The target is a NusB/RsmB/TIM44 domain-containing protein.

Target sequence: MINQYKGKNNPRVIVIQKLYGKFFNKDEIITFPKHRFKKFIKDIVNGTIERDDIINQEIKNHLNSDVNLKNLDKVFQVIIKSAIFEFLYKPKTSVKIIIKEYLNASNFFIEEAQTKYLNALLDKISKKLRNSNE

Starting nanobody, numbered sequentially along the chain: QVQLVESGGGLVQAGGSLRLSCAASGYTFDLIEMGWYRQAPGKERELVAGIIVGRDITYYADSVKGRFTISRDNAKNTVYLQMNSLKPEDTAVYYCAASEGDTVKPSYWGQGTQVTVSS

Computed backbone of the complex, before any changes:
Amino acid sequence: MINQYKGKNNPRVIVIQKLYGKFFNKDEIITFPKHRFKKFIKDIVNGTIERDDIINQEIKNHLNSDVNLKNLDKVFQVIIKSAIFEFLYKPKTSVKIIIKEYLNASNFFIEEAQTKYLNALLDKISKKLRNSNE
Amino acid sequence: QVQLVESGGGLVQAGGSLRLSCAASGYTFDLIEMGWYRQAPGKERELVAGIIVGRDITYYADSVKGRFTISRDNAKNTVYLQMNSLKPEDTAVYYCAASEGDTVKPSYWGQGTQVTVSS
């Protein structure tokens, strides 16, 4: 369940909401609200959907020893997929910024104790997908 | 302003091999992905293979896995598609494509090179 109204100005909150609808509520048409960062939101949402196959490939390659993604809450799955898209396709945004931004966005969906687990998971993923100096 | 030029297409018998090349020129520093698409007559253009710039992460359509290999020469800004064990079903115009910056949607397309696989 996604609570959307506390984070309406946060672009990654909107990304998470749209992706959740697409992947789990079977929304066929995605609309985007007027927003200062509308292009950024659209690029990540549409890109994550369009590259779902490579995102799933990287999940299988790098996460299957410790974590089965399908056993996580649906919102965790969405956050992880969106973050993987940014790790792969937004090379000018640092690992530190991507993780910080998704942890900030996650506060609108999950409890603080779960945020610690999400942080560890995103950190592990980033080390597989980005150079150690990024 | 990126220009993509394909080469290496031609006529080959089933079971044979071809190597396609795609040279990128112009301002290539913002490229994030390069890849190959193909279009057979009367069909929609489809992704064949892609490579994420700087990570050497590759991906393939199911129909070509194990037969085709995409690679990139960073020094020459050139992407290759090694096509082995070719089948008549692989006959198509092959297009090089590149995306940059803020989207995975290709921003640049080559003119295409014909690959014809005879039985």

Every structure and binding outcome here is a computer prediction, and none has been measured in the lab.

Weaker or stronger: the binder with E33F+T58H?

Prediction: Much weaker. In the starting design, our first incumbent, Glu33 in the CDR1 loop forms a salt bridge with target Arg51 and a hydrogen bond with target Tyr89. Thr58 in CDR2 bonds to target Gln57 through its backbone. The mutant has no reliable bound structure. Phenylalanine cannot replace glutamate's polar contacts, which makes it the likelier culprit, though the swaps come together.

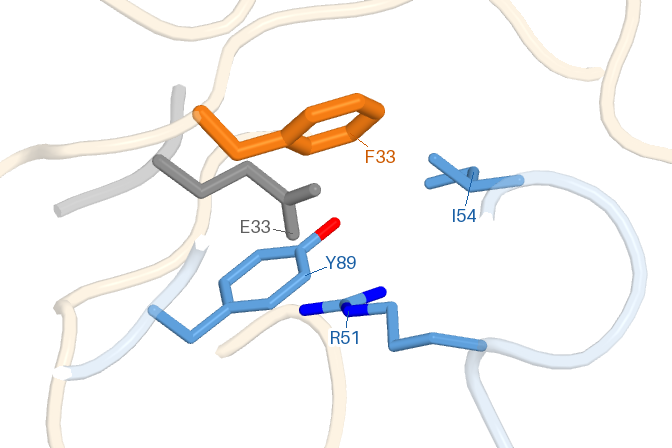
E33F near target Arg51, Ile54 and Tyr89, with the old side chain gray, the new one orange and target residues blue. The close-ups each come from a single predicted structure, whose polar contacts are dashed; the text goes by what most predictions agree on, which may be fewer bonds.

Does Y59I hurt binding?

Prediction: No, binding is essentially unchanged. Tyr59 in CDR2 rests against target Ile54, and isoleucine keeps that contact while also reaching target Asp53. Elsewhere, binder Asp102 trades its salt bridge with target Lys39 for one with Lys90. Either side chain seems to offer enough nonpolar surface, and the incumbent keeps Tyr59.

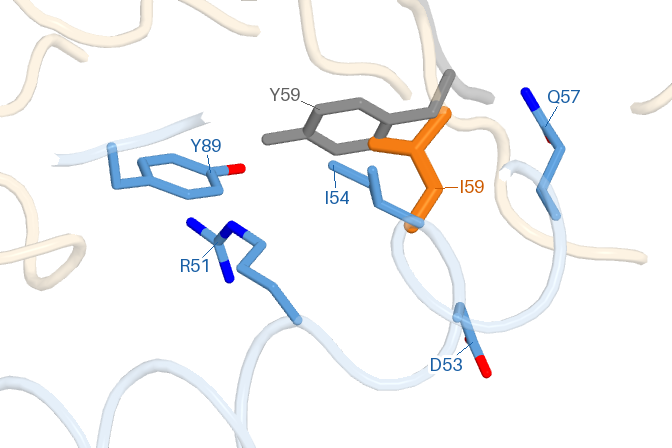
Y59I near target Arg51, Asp53 and Ile54.

Which way does D102G shift affinity for the target?

Prediction: Upward; affinity likely rises. Asp102 in CDR3 forms a salt bridge with target Lys39 but also sits near the negative charge of target Asp43. Glycine drops both interactions and only grazes the surface, while binder Tyr59 and Val104 gain packing against target Arg51 and Gly47, respectively. Less repulsion and a closer fit may outweigh the lost bridge. This mutant becomes the incumbent.

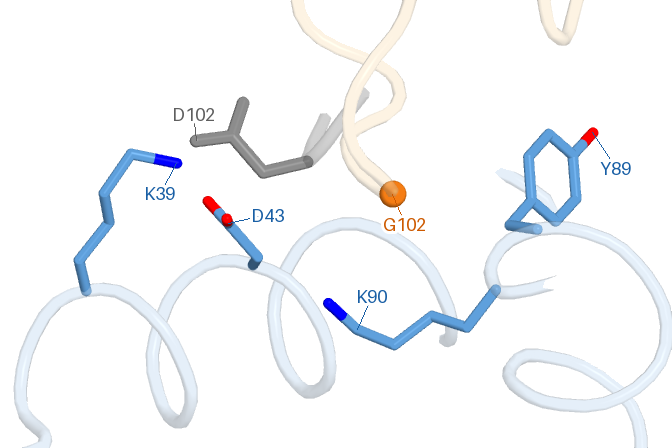
D102G near target Lys39, Asp43, Tyr89 and Lys90.

Is the binder weaker or stronger with E33Y+V104P?

Prediction: Much weaker. The incumbent's Val104, in CDR3, nestles among target Gly47, Glu50, Arg51, Phe85 and Tyr89. Proline could distort that loop, and tyrosine at 33 removes the charge that pairs with target Arg51. The mutant cannot be placed with confidence, and either swap could be responsible.

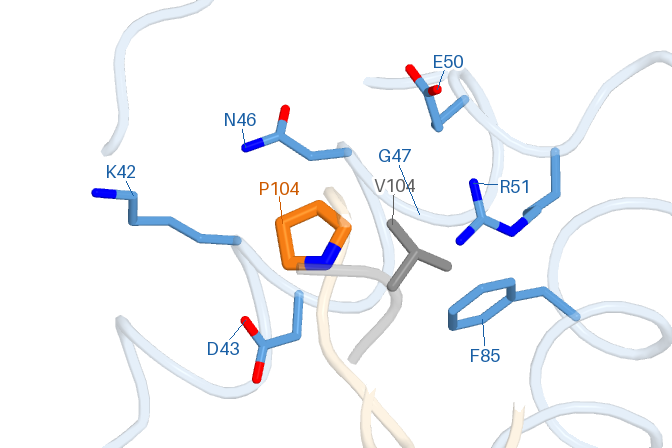
V104P near target Gly47, Glu50, Arg51 and Phe85.

Does D30W+V104E hurt binding?

Prediction: Yes, badly. Tryptophan removes the salt bridge from CDR1's Asp30 to target Lys92, while glutamate brings a negative charge to valine's snug site near target Glu50. Both look costly, but there is no dependable complex to inspect.

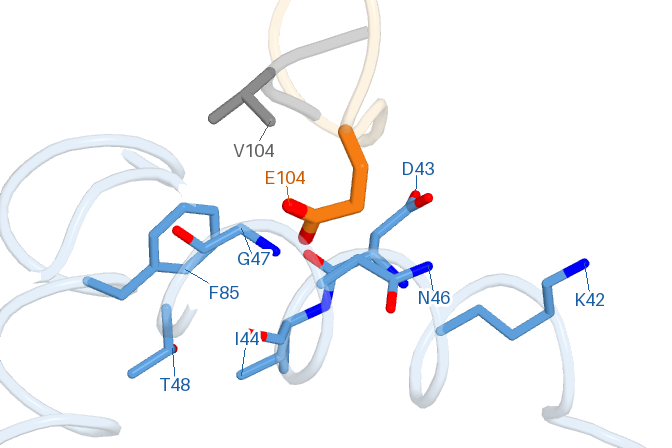
V104E laid onto the incumbent's pose, near target Asp43, Gly47 and Phe85.

In which direction does E33F+T58Y move affinity?

Prediction: Downward; affinity likely drops sharply. Binder Thr58 now only brushes target Gln57, so it has little contact to lose, whereas Glu33 holds both Arg51 and Tyr89 on the target. No convincing pose emerges. Seeing this with two different swaps at 58 adds to the suspicion around E33F without isolating it.

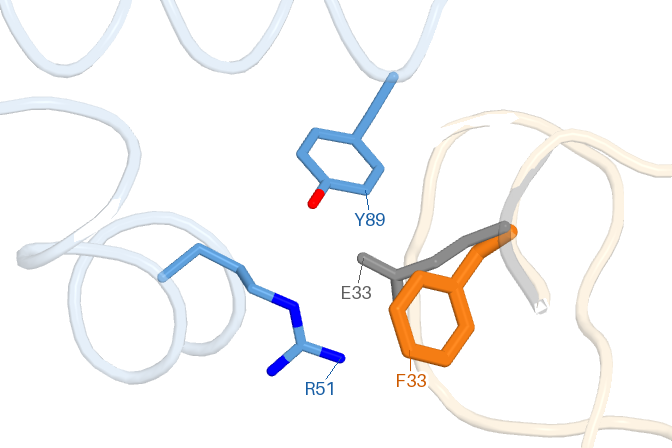
E33F laid onto the incumbent's pose, near target Arg51 and Tyr89.

Weaker or stronger: the binder with I32A+G102L?

Prediction: Far weaker. Ile32 in CDR1 lies against target Tyr89 and Pro91. Alanine strips away most of that hydrophobic side chain, and leucine adds bulk where Gly102 skims the target. A gap at one site or crowding at the other could explain why the mutant finds no clear placement.

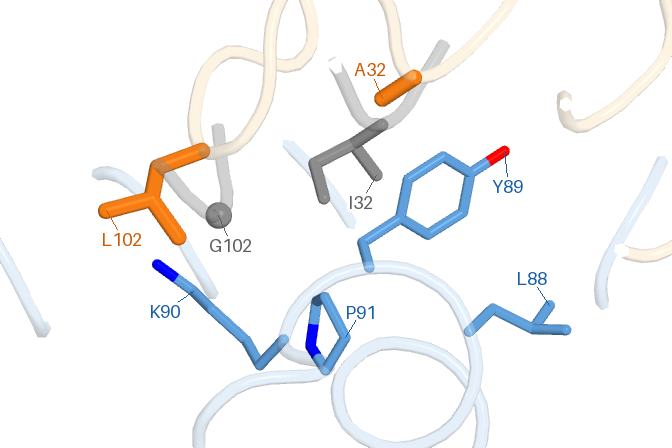
I32A+G102L near target Leu88, Tyr89, Lys90 and Pro91.

Does binding suffer with D30W+E33M?

Prediction: Yes, severely. These swaps remove both CDR1 salt bridges, from Asp30 to target Lys92 and from Glu33 to target Arg51. Methionine has roughly glutamate's reach but no charge, so lost charge pairing is a plausible cause, although the bound structure is too uncertain to check.

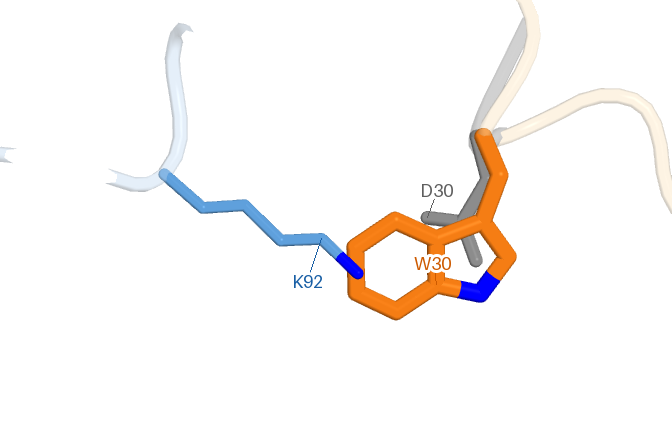
D30W laid onto the incumbent's pose, near target Lys92.

Which way does R55D+G102V shift affinity?

Prediction: Downward, by a large margin. Arg55 in CDR2 hydrogen-bonds to the backbone of target Leu129. Aspartate is shorter and oppositely charged, while valine puts a branched side chain where Gly102 has none. With no trustworthy pose, and both swaps made at once, the blame cannot be divided.

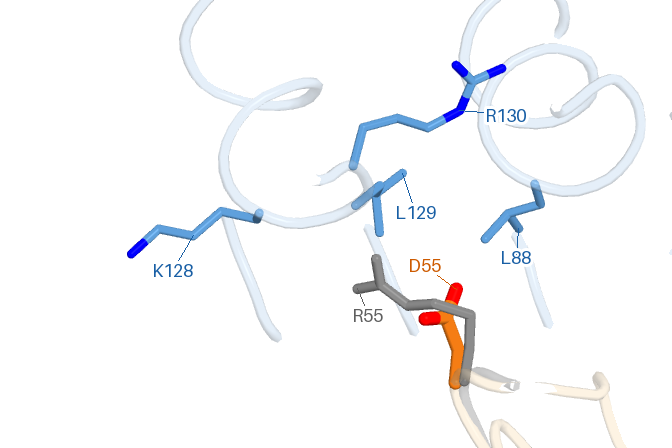
R55D laid onto the incumbent's pose, near target Lys128, Leu129 and Arg130.

Is the binder weaker or stronger with D30L+G102Q?

Prediction: Much weaker. Binder Leu30 makes no lasting contact to replace the salt bridge with target Lys92, and Gln102 only grazes target Asp43 and Lys90. The mutant appears to give up a charge pair and take on bulk for little return.

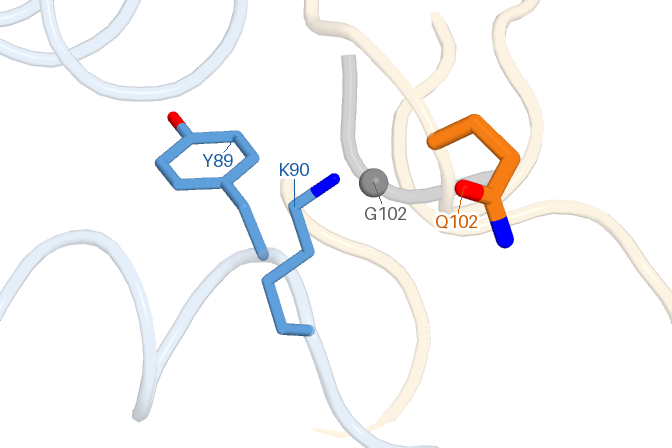
G102Q near target Tyr89 and Lys90.

Does R55W hurt binding?

Prediction: Yes, a great deal. In place of arginine's bond to target Leu129, tryptophan hydrogen-bonds to the backbone of target Leu88 and leans on Leu88 and Arg130. Binder Gly102 gains a backbone hydrogen bond with target Tyr89, while binder Ile57 loses its packing against target Ile54. These contacts do not explain so large a drop.

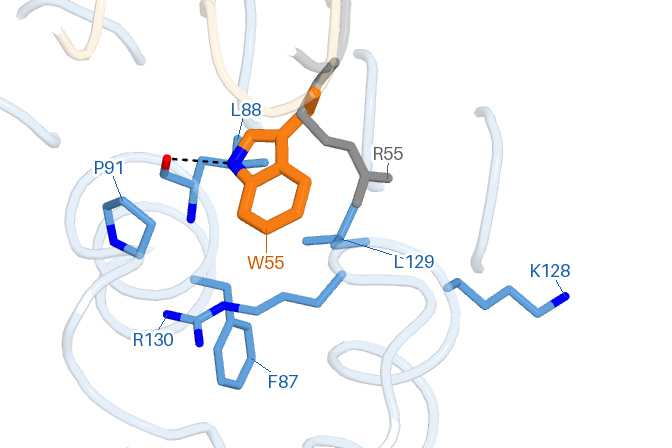
R55W near target Leu88, Leu129 and Arg130.

In which direction does R55P+D56G move affinity?

Prediction: Upward; affinity likely rises. Proline gives up arginine's hydrogen bond and lightly brushes target Leu88, Leu129 and Ser132. Its CDR2 neighbor at 56 has no persistent contact before or after, and binder Ile52 and Ile57 lose packing against target Ile54. The contacts offer no clear explanation, but rigid proline beside flexible glycine may favor a turn that suits this site. Both swaps join D102G in the incumbent.

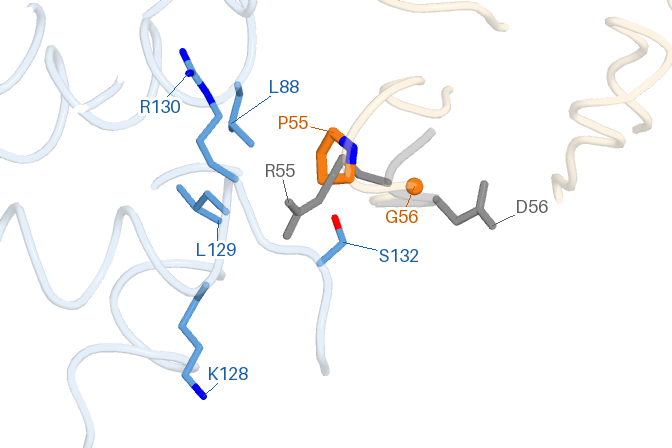
R55P+D56G near target Leu88, Leu129 and Ser132.

Weaker or stronger: the binder with Y59D+T103V?

Prediction: Far weaker. In the current incumbent, Tyr59 hydrogen-bonds to target Arg51 and lies against both Arg51 and Ile54. Aspartate keeps only the Ile54 contact, a poor match for a charged group. In CDR3, Val103 presses against target Asp43, which threonine hardly reached. Each swap sets a charge beside a nonpolar side chain, and either may contribute.

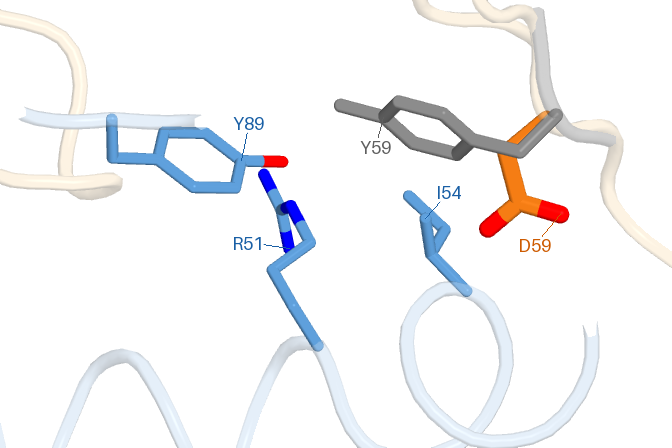
Y59D near target Arg51, Ile54 and Tyr89.

Does G102L+V104I hurt binding?

Prediction: Yes, badly. Both swaps enlarge CDR3 residues that face target Phe85 and Tyr89, and the mutant has no reliable placement. Isoleucine is only one carbon larger than valine, but leucine adds a whole side chain. Crowding is a reasonable guess, though neither swap is tested alone.

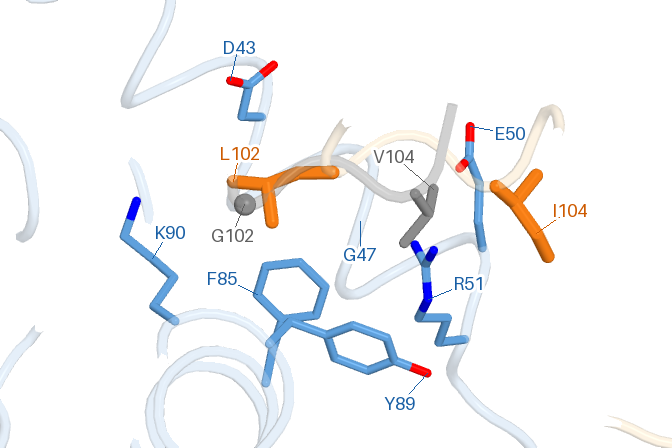
G102L+V104I near target Asp43, Arg51, Phe85 and Tyr89.

Which way does F29S+I32V shift affinity?

Prediction: Upward; affinity likely rises. In CDR1, Val32 keeps isoleucine's contact with target Pro91 but no longer rests on Tyr89, and position 29 has no stable target contact in either form. Binder Gly102 gains a backbone-to-backbone hydrogen bond with target Tyr89. The smaller valine may let CDR3 settle, though Ser29 could act through loop shape, and R55W shows that this bond alone guarantees nothing. The incumbent takes both swaps.

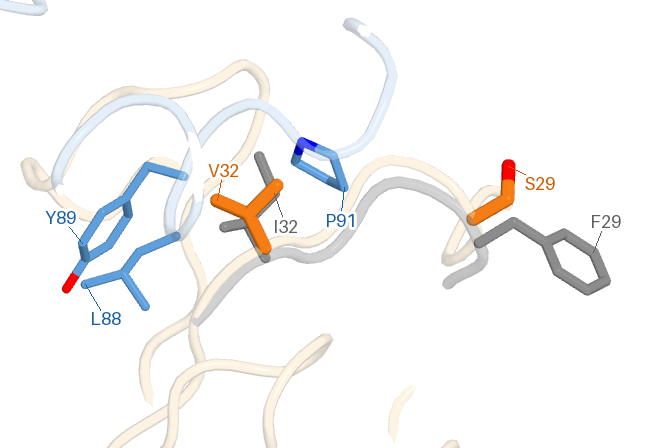
F29S+I32V with target Leu88, Tyr89 and Pro91.

Is the binder weaker or stronger with V104Q?

Prediction: Much weaker. Glutamine loses valine's packing against target Gly47, Arg51, Phe85 and Tyr89, holding only Glu50, where it adds a backbone hydrogen bond. The binder shifts, and its Gly102 loses the bond to target Tyr89. A new backbone bond between binder Thr103 and target Arg51 does not make up for this. The single swap suggests that this site needs a compact, nonpolar side chain.

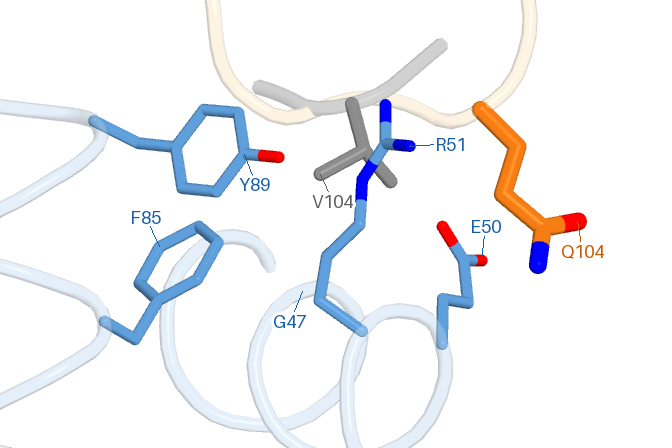
V104Q near target Gly47, Glu50, Arg51, Phe85 and Tyr89.

In which direction does E33G+Y59I move affinity?

Prediction: Downward; affinity likely drops steeply. Glycine erases Glu33's contacts with target Arg51 and Tyr89, and isoleucine cannot make Tyr59's hydrogen bond to that same arginine. No credible complex results. Y59I alone was neutral, which points toward E33G, but that was in the starting design, where Tyr59 lacked this bond.

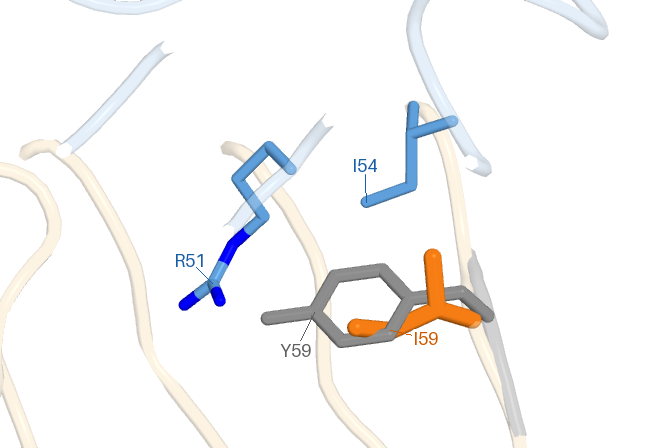
Y59I laid onto the incumbent's pose, near target Arg51 and Ile54.

The best design overall carries F29S+I32V+R55P+D56G+D102G. It is predicted to bind far better than the starting nanobody, with a confidently modelled interface.

Final sequence: QVQLVESGGGLVQAGGSLRLSCAASGYTSDLVEMGWYRQAPGKERELVAGIIVGPGITYYADSVKGRFTISRDNAKNTVYLQMNSLKPEDTAVYYCAASEGGTVKPSYWGQGTQVTVSS

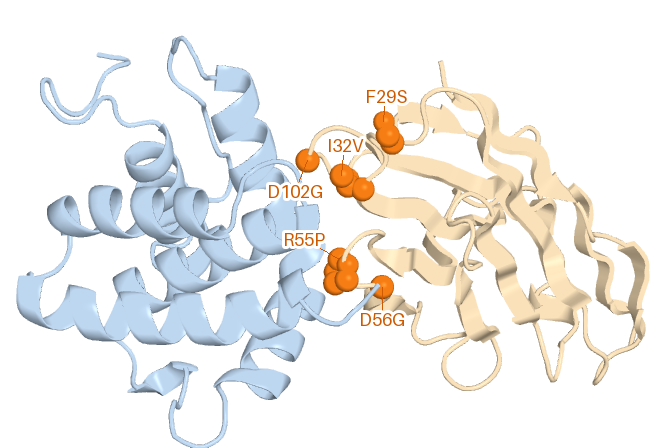
The final complex, with the target pale blue, the binder pale orange and side chains that differ from the start as orange spheres.

The predictions favor a binder that grips target Arg51 and Tyr89 from several sides. Binder Glu33 supplies a negative charge and a hydrogen bond, Val104 supplies compact hydrophobic packing, and Gly102 brings its backbone up to Tyr89. Around that core, binder Asp30 pairs with target Lys92, and a modest hydrophobic residue at 32 covers target Pro91. In CDR2, Ile52 rests on target Leu88 and Tyr89, Ile57 meets target Glu58, and Tyr59 spans target Arg51 and Ile54. Proline and glycine are favored as a pair at 55 and 56, possibly for their effect on loop shape.

The clearest things to avoid in the binder are glutamine at 104 and tryptophan at 55, each of which sharply lowers predicted binding on its own. Every mutant that replaces Asp30 or Glu33, or puts a side chain back at 102, also fares far worse, though always alongside a second swap. On this evidence, the predictions favor keeping both CDR1 acids and keeping positions 102 and 104 small.